A helix-borne methionine, flanked by other nonpolar side chains on a largely acidic surface, marks this site on a PaiB family negative transcriptional regulator from Jiangellaceae. The binder is a 72-residue minibinder. All structures and effects on binding described here come from computation, with no experimental measurement.

Target sequence: MHTPRHFRADSPDREGRLVRENPFGLIVCGGSPASGGGAASGGAAGAGVAPVATHVPMLRKPGPDGRPPADDEPLLGGVIVGHLAKVNPQAAALRTAGSALAVFLGPDGYVSPTWYDGDRPNVPTWNYAAVHVSGPLRVVDDRDEALAIIMASIDATEAYAGTGWDPTPSLDYVDQLLAGIVAFELTAADVRSTFKLSQNKPVETQRRVAATLAASTHGRDREVAALMTDVLRLGDDEPT

Starting binder, the first parent sequence: RDRRDRRDRRDRRDRNELMKNTPLVWAVVFEALRDGKIDESDLQEIWRLYRQSRSGELTREEFQEKLRRILR

In silico complex, binder last:
């Protein structure tokens, strides 16, 4: 990911918050050849094989107290955990590759030049936020560690939804979960982020873009407007 | 079935070691549920306590003490 200076995260808490608020991310790795020879594949050895990807919930690994890292604790050097279905071909590809890219997407919205003040030529663009985490990936074979990842994922998802999971489902549910999934740990060796929110424009243009997106019938546009308002500290007396 | 019995014996961590790490307590909890030492209402309470530990309402030590009382 290439990120111009204007669009870099202004603090570690922006990246941490984006990951926490957008847990349904994308896990990407190098593809495996279909043959047994694919077991020798890694990084560069997999050149010419298309990458594989799966949408999965991912979260920052909780500490020994069961708490996730605070949003202002840097992602770099930490651990991202997740899981995918065992029958997903990517499960084997993740083990063979030994490294991966996790992509967390915030909102995205189209920005039309017709919303800018003045007659000067401008170009269409997209406002958006994203965090990329890459590094070594370990498939978690230990049952106790895999169970910990599943329960932490359920807890984080229930907190996101504001709901209470009913634990009435019995041991068969637990066995079915563990038997059907592959858990993983991704070490954050590299972290890149983009917060492209019209920061390079005058404040009046920023307000006009945010107000237009806030009035959109598309929920993602309204989410971009909310993120712009927060990051750029636009006032409550903004006209709409 | 033999694989499940071997896994339960060979790959299990010491109960005391698992109890020290809040994310790892589920191995102990689900074993206790399978063994009939706790019931579904106990599981619901343990889940509530786990969430309180995550939120910071309980310290790790307070969570461990409350959990040990349920699992005794």
């Amino acid at each position: 990911m290439h990120t111009p200076r204007h669009f870099r995260a202004d603090s570690p808490d922006r990246e941490g918050r984006l990951v926490r608020e957008n847990p349904f991310g994308l896990i990407v790795c190098g593809g495996s050849p279909a043959s047994g020879g694919g077991a020798a594949s890694g990084g560069a050895a997999g050149a010419g094989v298309a990458p594989v990807a799966t949408h999965v919930p991912m979260l920052r690994k909780p500490g020994p107290d069961g708490r996730p890292p605070a949003d202002d604790e840097p992602l770099l050097g930490g651990v991202i955990v997740g899981h995918l279905a065992k029958v997903n071909p990517q499960a084997a590809a993740l083990r063979t590759a030994g490294s991966a890219l996790a992509v967390f997407l915030g909102p995205d919205g189209y920005v039309s030049p017709t919303w800018y003040d003045g007659d000067r030529p401008n170009v269409p663009t997209w406002n958006y936020a994203a965090v990329h985490v890459s590094g070594p990936l370990r498939v978690v074979d230990d049952r106790d560690e895999a169970l910990a990842i599943i329960m932490a994922s359920i807890d984080a998802t229930e907190a996101y939804a504001g709901t209470g999971w009913d634990p009435t489902p019995s041991l068969d549910y637990v066995d079915q979960l563990l038997a059907g999934i592959v858990a993983f740990e991704l070490t954050a060796a590299d972290v890149r982020s983009t917060f492209k929110l019209s920061q390079n424009k005058p404040v009046e243009t920023q307000r006009r873009v945010a107000a237009t997106l806030a009035a959109s019938t598309h929920g993602r546009d309204r989410e971009v407007a909310a993120l712009m308002t927060d990051v750029l500290r636009l006032g409550d007396d903004e006209p709409t | 079935r033999d694989r499940r019995d071997r896994r339960d014996r060979r790959d299990r961590r010491d109960r005391n070691e698992l109890m020290k790490n809040t994310p790892l307590v589920w191995a102990v909890v689900f074993e206790a549920l399978r063994d009939g030492k706790i019931d579904e209402s106990d599981l619901q309470e343990i889940w509530r306590l786990y969430r309180q530990s995550r939120s910071g309402e309980l310290t790790r030590e307070e969570f461990q003490e409350k959990l040990r009382r349920i699992l005794r």

## Variant 1: Q44E and R51A

With binder replacements Q44E and R51A, the design underperforms badly in silico. In the parent sequence, helix 4 residues Q44 and R51 hydrogen-bond to target D166 and the target T163 backbone, respectively. The variant has no reliable pose. Glutamate may repel D166, and alanine cannot reach T163.

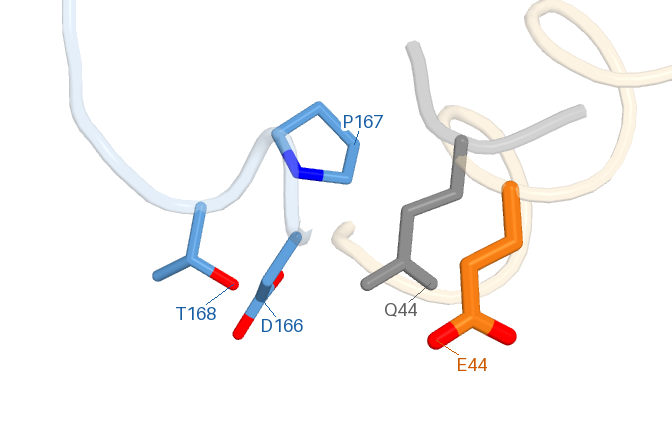
Q44E overlaid on the parent pose near target D166, P167 and T168, with the old side chain gray, the new one orange and target residues blue. Each close-up shows one of several predicted models, with close polar atoms joined by dashes; some don't hold up in repeat predictions, and the text doesn't count them.

## Variant 2: R51E and R60K

Combining R51E and R60K makes the modelled interaction much weaker, and its geometry uncertain. Binder R60, in helix 5, originally rests against target P64 and D65. Lysine retains its charge, so the likelier problem is reversing the charge at binder position 51, near target D155.

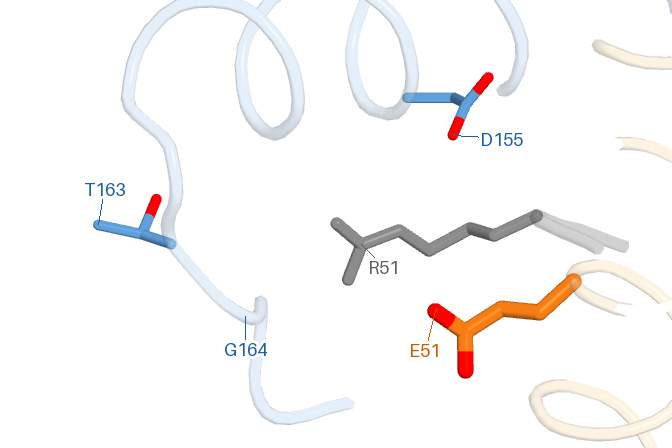
R51E overlaid on the parent pose near target D155, T163 and G164.

## Variant 3: E40D and R51K

E40D with R51K leaves the computed result essentially unchanged, so the parent sequence stays. Binder D40 meets target T168 as E40 does, while K51 gives up the T163 hydrogen bond and only grazes target D155. Positive charge may matter more here than that particular bond.

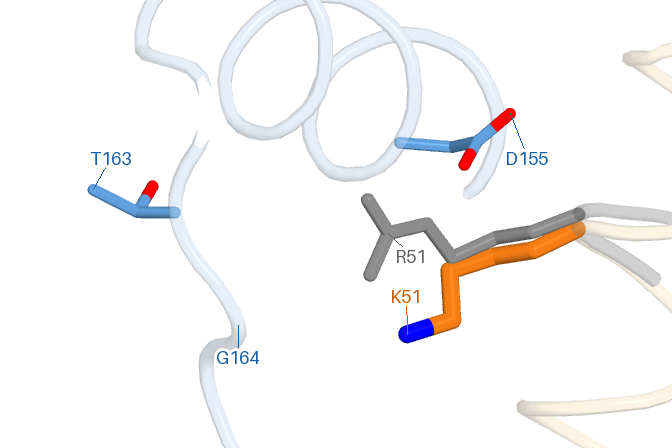
R51K near target D155, T163 and G164.

## Variant 4: T22V and E40Q

The calculation strongly favors T22V with E40Q, and both enter the parent sequence. In binder helix 3, V22 keeps the backbone-to-backbone hydrogen bond with target P64 and lies against the P64–G66 loop, though threonine's additional bond to P64 disappears. Q40 adds a hydrogen bond to target T168 and contact with P169. Binder F30 also gains target D175, and binder W47 gains T168. Removing a negative charge plausibly suits this acidic surface, but neither replacement is tested alone.

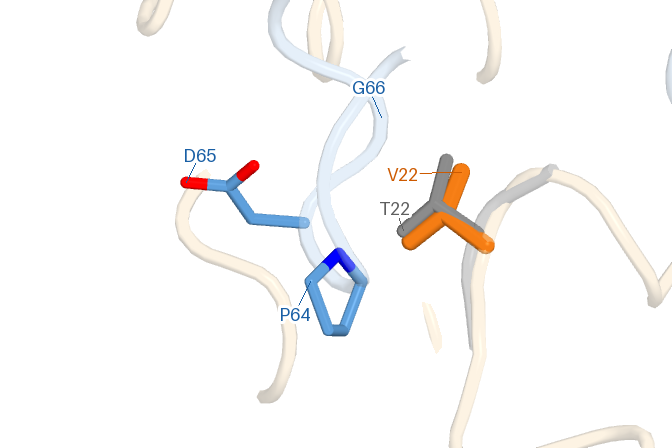
T22V near target P64, D65 and G66.

## Variant 5: Q40L and W47V

Q40L plus W47V is heavily disfavored by the calculation, and no dependable pose emerges. Binder W47, in helix 4, spans target M151, I154, D155, P167 and T168. Valine is probably too small to cover that surface, and leucine cannot make Q40's hydrogen bond to T168.

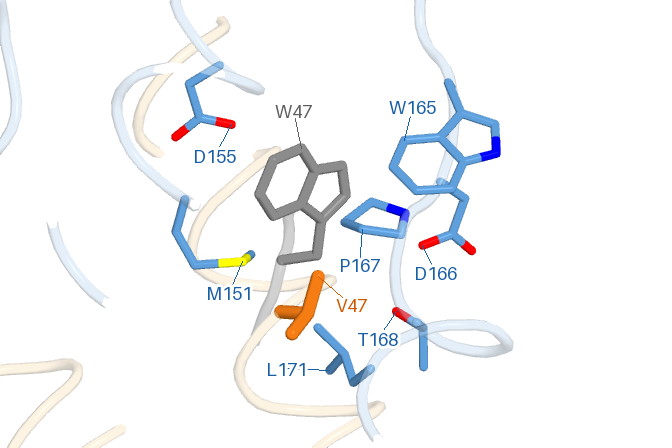
W47V near target M151, D155, P167 and T168.

## Variant 6: L18D and R54Q

The modelled interaction gets far weaker with L18D and R54Q, leaving the binder's placement unresolved. In the parent sequence, L18 in helix 2 rests on target D144, and R54 in helix 4 forms a salt bridge with target D155. Aspartate would set like charges together, while glutamine removes an attraction. Either could account for the drop.

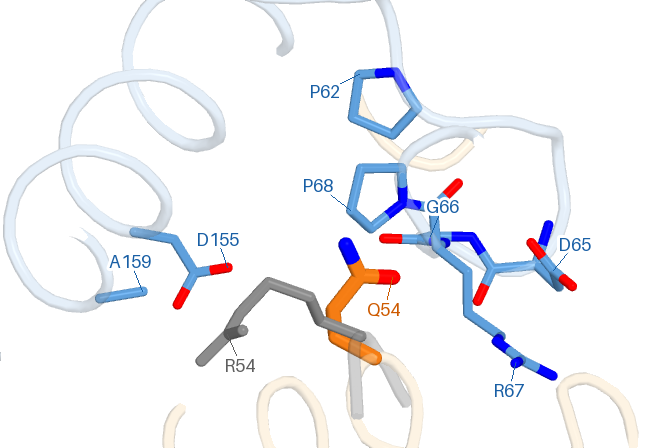
R54Q overlaid on the parent pose near target G66, P68 and D155.

## Variant 7: R10Y and R34L

A binder carrying R10Y and R34L underperforms by a wide margin in silico. Position 10 makes no lasting target contact with either side chain. R34, in helix 3, now forms a salt bridge with target D175 despite lying near the positive target R143, whereas L34 contacts nothing consistently. Binder Q40 also loses P169. These losses seem to outweigh new contacts from binder R13 to target D142 and binder L24 to D144.

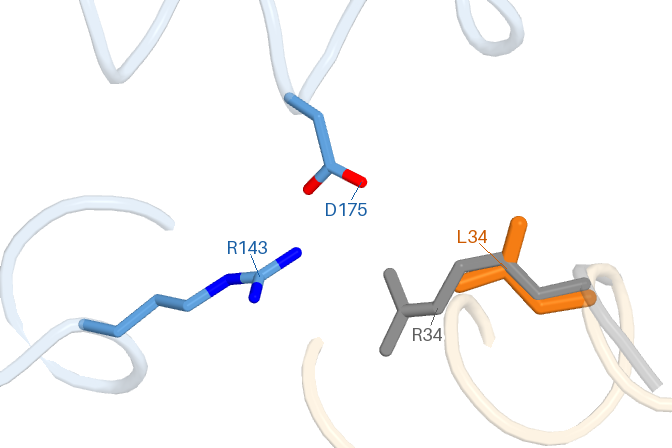
R34L near target R143 and D175.

## Variant 8: F30M and Q44M

Introducing F30M and Q44M sharply weakens the modelled interaction. Binder F30, in helix 3, covers target L147, M151, L171, V174 and D175, but the variant cannot be placed with confidence. Flexible methionine may fit that patch less well, and at position 44 it forfeits the hydrogen bond to target D166.

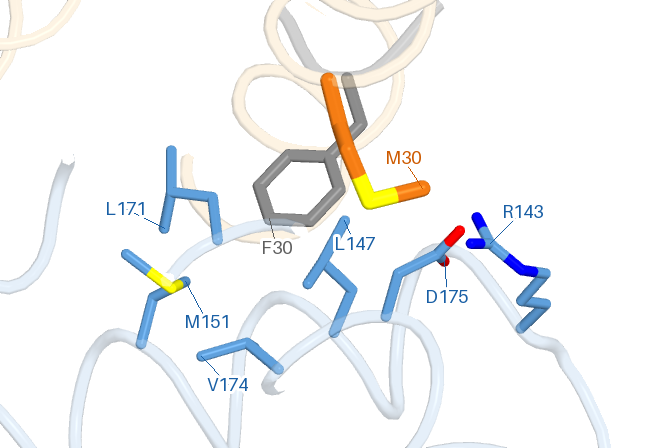
F30M overlaid on the parent pose near target L147, M151, L171 and V174.

## Variant 9: N16D and R34D

The calculation strongly disfavors N16D with R34D. Binder position 16 has no persistent target contact before or after. D34 loses the salt bridge to target D175, and binder F30, Q40 and W47 lose target D175, P169 and T168, respectively. The salt bridge may help seat the neighboring residues.

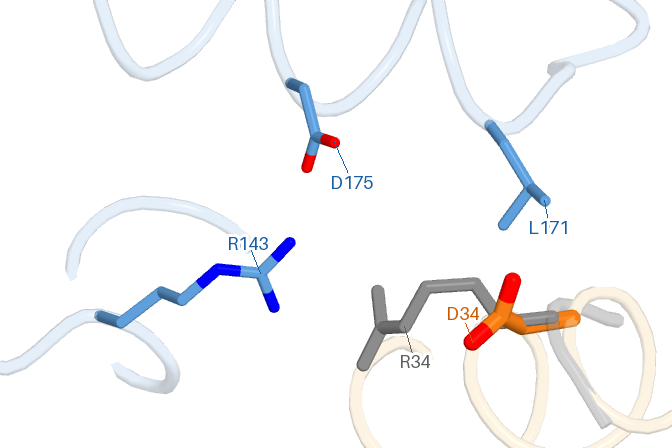
R34D near target R143, L171 and D175.

## Variant 10: R10K and F30H

R10K and F30H together fall far below the parent sequence in silico. Binder position 10 remains unengaged. H30 hydrogen-bonds to target D172 and keeps L171 and D175, but leaves L147, M151 and V174. The R34 salt bridge goes too, as do packing of binder Q40 on T168 and binder L43 on L171. A polar ring appears poorly matched to the nonpolar patch.

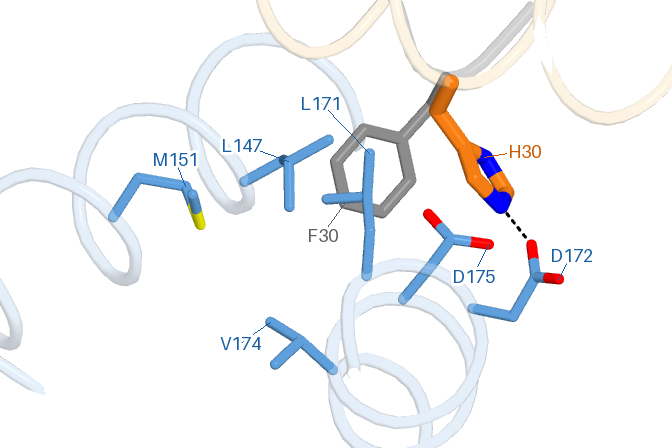
F30H near target L147, M151, L171 and D172.

## Variant 11: R51F and R54Y

Under R51F and R54Y, the modelled interaction becomes much weaker and no convincing pose remains. Both binder arginines form salt bridges with target D155 in the current parent sequence. Neutral aromatic rings cannot supply that charge pairing, which probably explains the result.

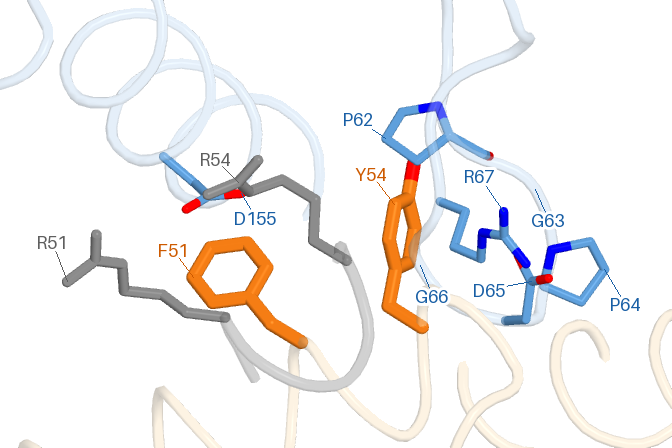
R54Y and R51F overlaid on the parent pose near target D65, G66 and D155.

## Variant 12: N21S and S53A

With N21S and S53A, the design outperforms the parent sequence in silico, and both are carried forward. Binder loop residue 21 now only brushes target P64. In helix 4, A53 loses serine's hydrogen bond to the target D65 backbone and scarcely meets D65 and R67. The gains lie elsewhere: binder R54 bonds to the target G66 backbone, L24 reaches target D144, and Y50 shifts from target D155 to M151. Smaller side chains may let the binder settle differently.

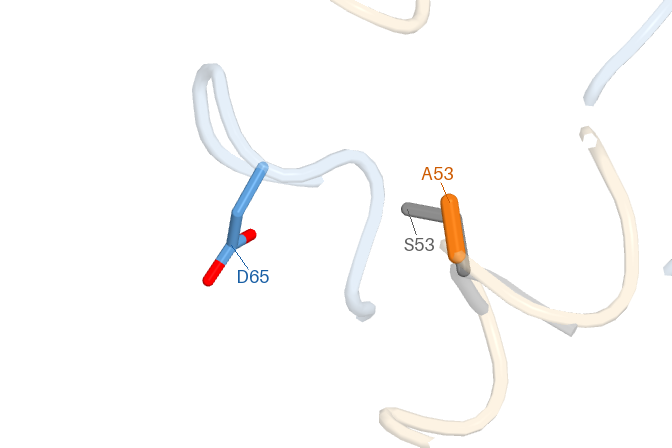
S53A near target D65.

## Variant 13: N16D and S21N

N16D with the reversion S21N makes little computed difference and is not adopted. Binder D16 stays unengaged, N21 regains contact with target P64, and binder L18 loses D144. This tolerance points toward R34D as the problem in variant 9, and hints that S53A matters more than N21S in variant 12.

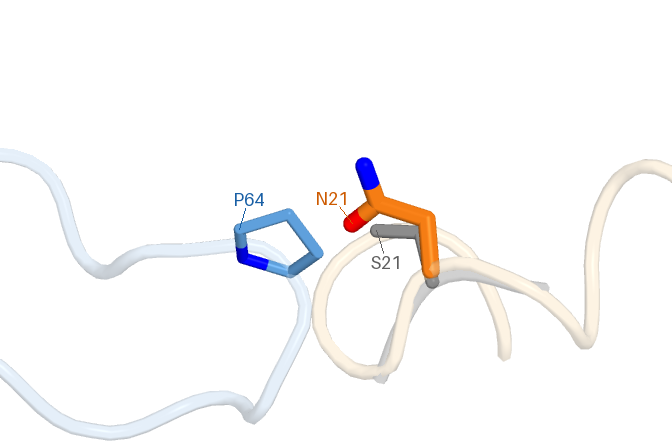
S21N near target P64.

## Variant 14: R13A and R34D

Pairing R13A with R34D weakens the modelled interaction. Binder position 13 has no stable target contact in either form, and D34 again lacks the bridge to target D175. Binder F30 loses M151, Q40 loses P169, and Q44 loses its bond to D166. A new salt bridge from binder R10 to target D144 apparently does not compensate.

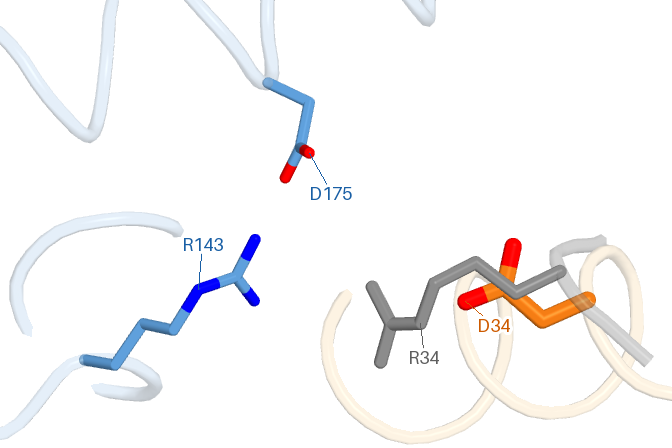
R34D near target R143 and D175.

## Variant 15: W26T and L43Y

The W26T and L43Y variant is markedly disfavored by the calculation, with no trustworthy pose. Binder W26 in helix 3 normally covers target L147 and M151, while L43 in helix 4 meets target T168 and L171. Threonine may leave a gap, and tyrosine may crowd its neighbors.

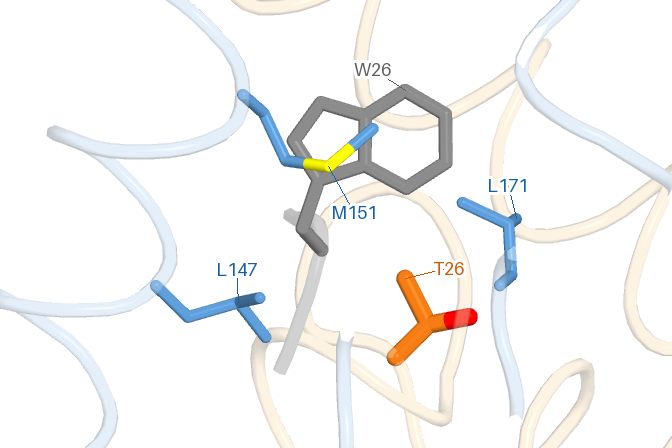
W26T overlaid on the parent pose near target L147, M151 and L171.

## Variant 16: D11S and F30L

D11S and F30L perform about as well as the parent sequence in silico and are not retained. Binder position 11 remains unengaged. L30 keeps target L147, L171 and D175 but loses M151 and V174. Binder W26 gains L171, and R34 adds a salt bridge to target D172 while leaving R143. Against that, Q40 stops packing on T168 and R54 loses its G66 bond. Position 30 evidently need not be aromatic.

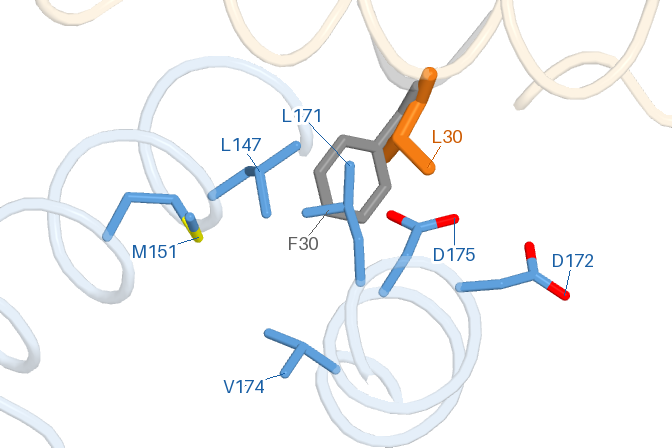
F30L near target L147, M151, L171 and D175.

## What the predictions favor

The best design is variant 12, carrying N21S, T22V, E40Q and S53A. It far outperforms the start in silico and has a confidently predicted interface.

Final binder: RDRRDRRDRRDRRDRNELMKSVPLVWAVVFEALRDGKIDQSDLQEIWRLYRQARSGELTREEFQEKLRRILR

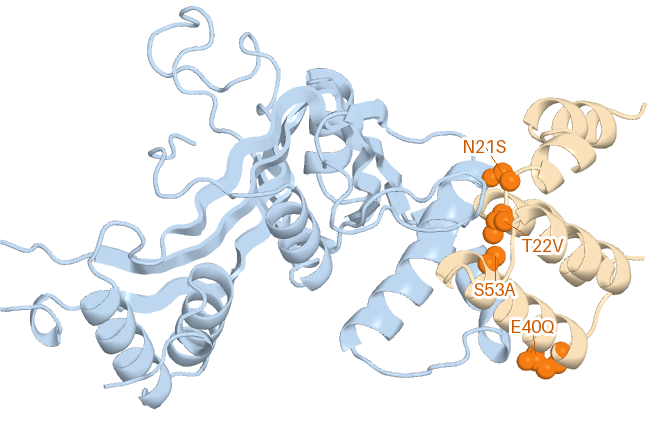
The final complex, with the target pale blue, the binder pale orange and side chains that differ from the start as orange spheres.

The predictions favor nonpolar coverage of target L147, M151, I154 and L171 by binder W26, F30, L43 and W47, with leucine tolerated at 30. Around this patch, they favor positive side chains at binder 34, facing target D175, and at 51 and 54, facing D155. Glutamines at 40 and 44 supply hydrogen bonds to target T168 and D166, while V22 and a small residue at 53 appear to suit the P64–G66 loop.

Designs fare poorly in the calculation when they shrink the tryptophans, put histidine at 30, remove those positive charges or introduce acids facing target aspartates. Because every variant pairs two replacements, these preferences for individual positions remain inferences.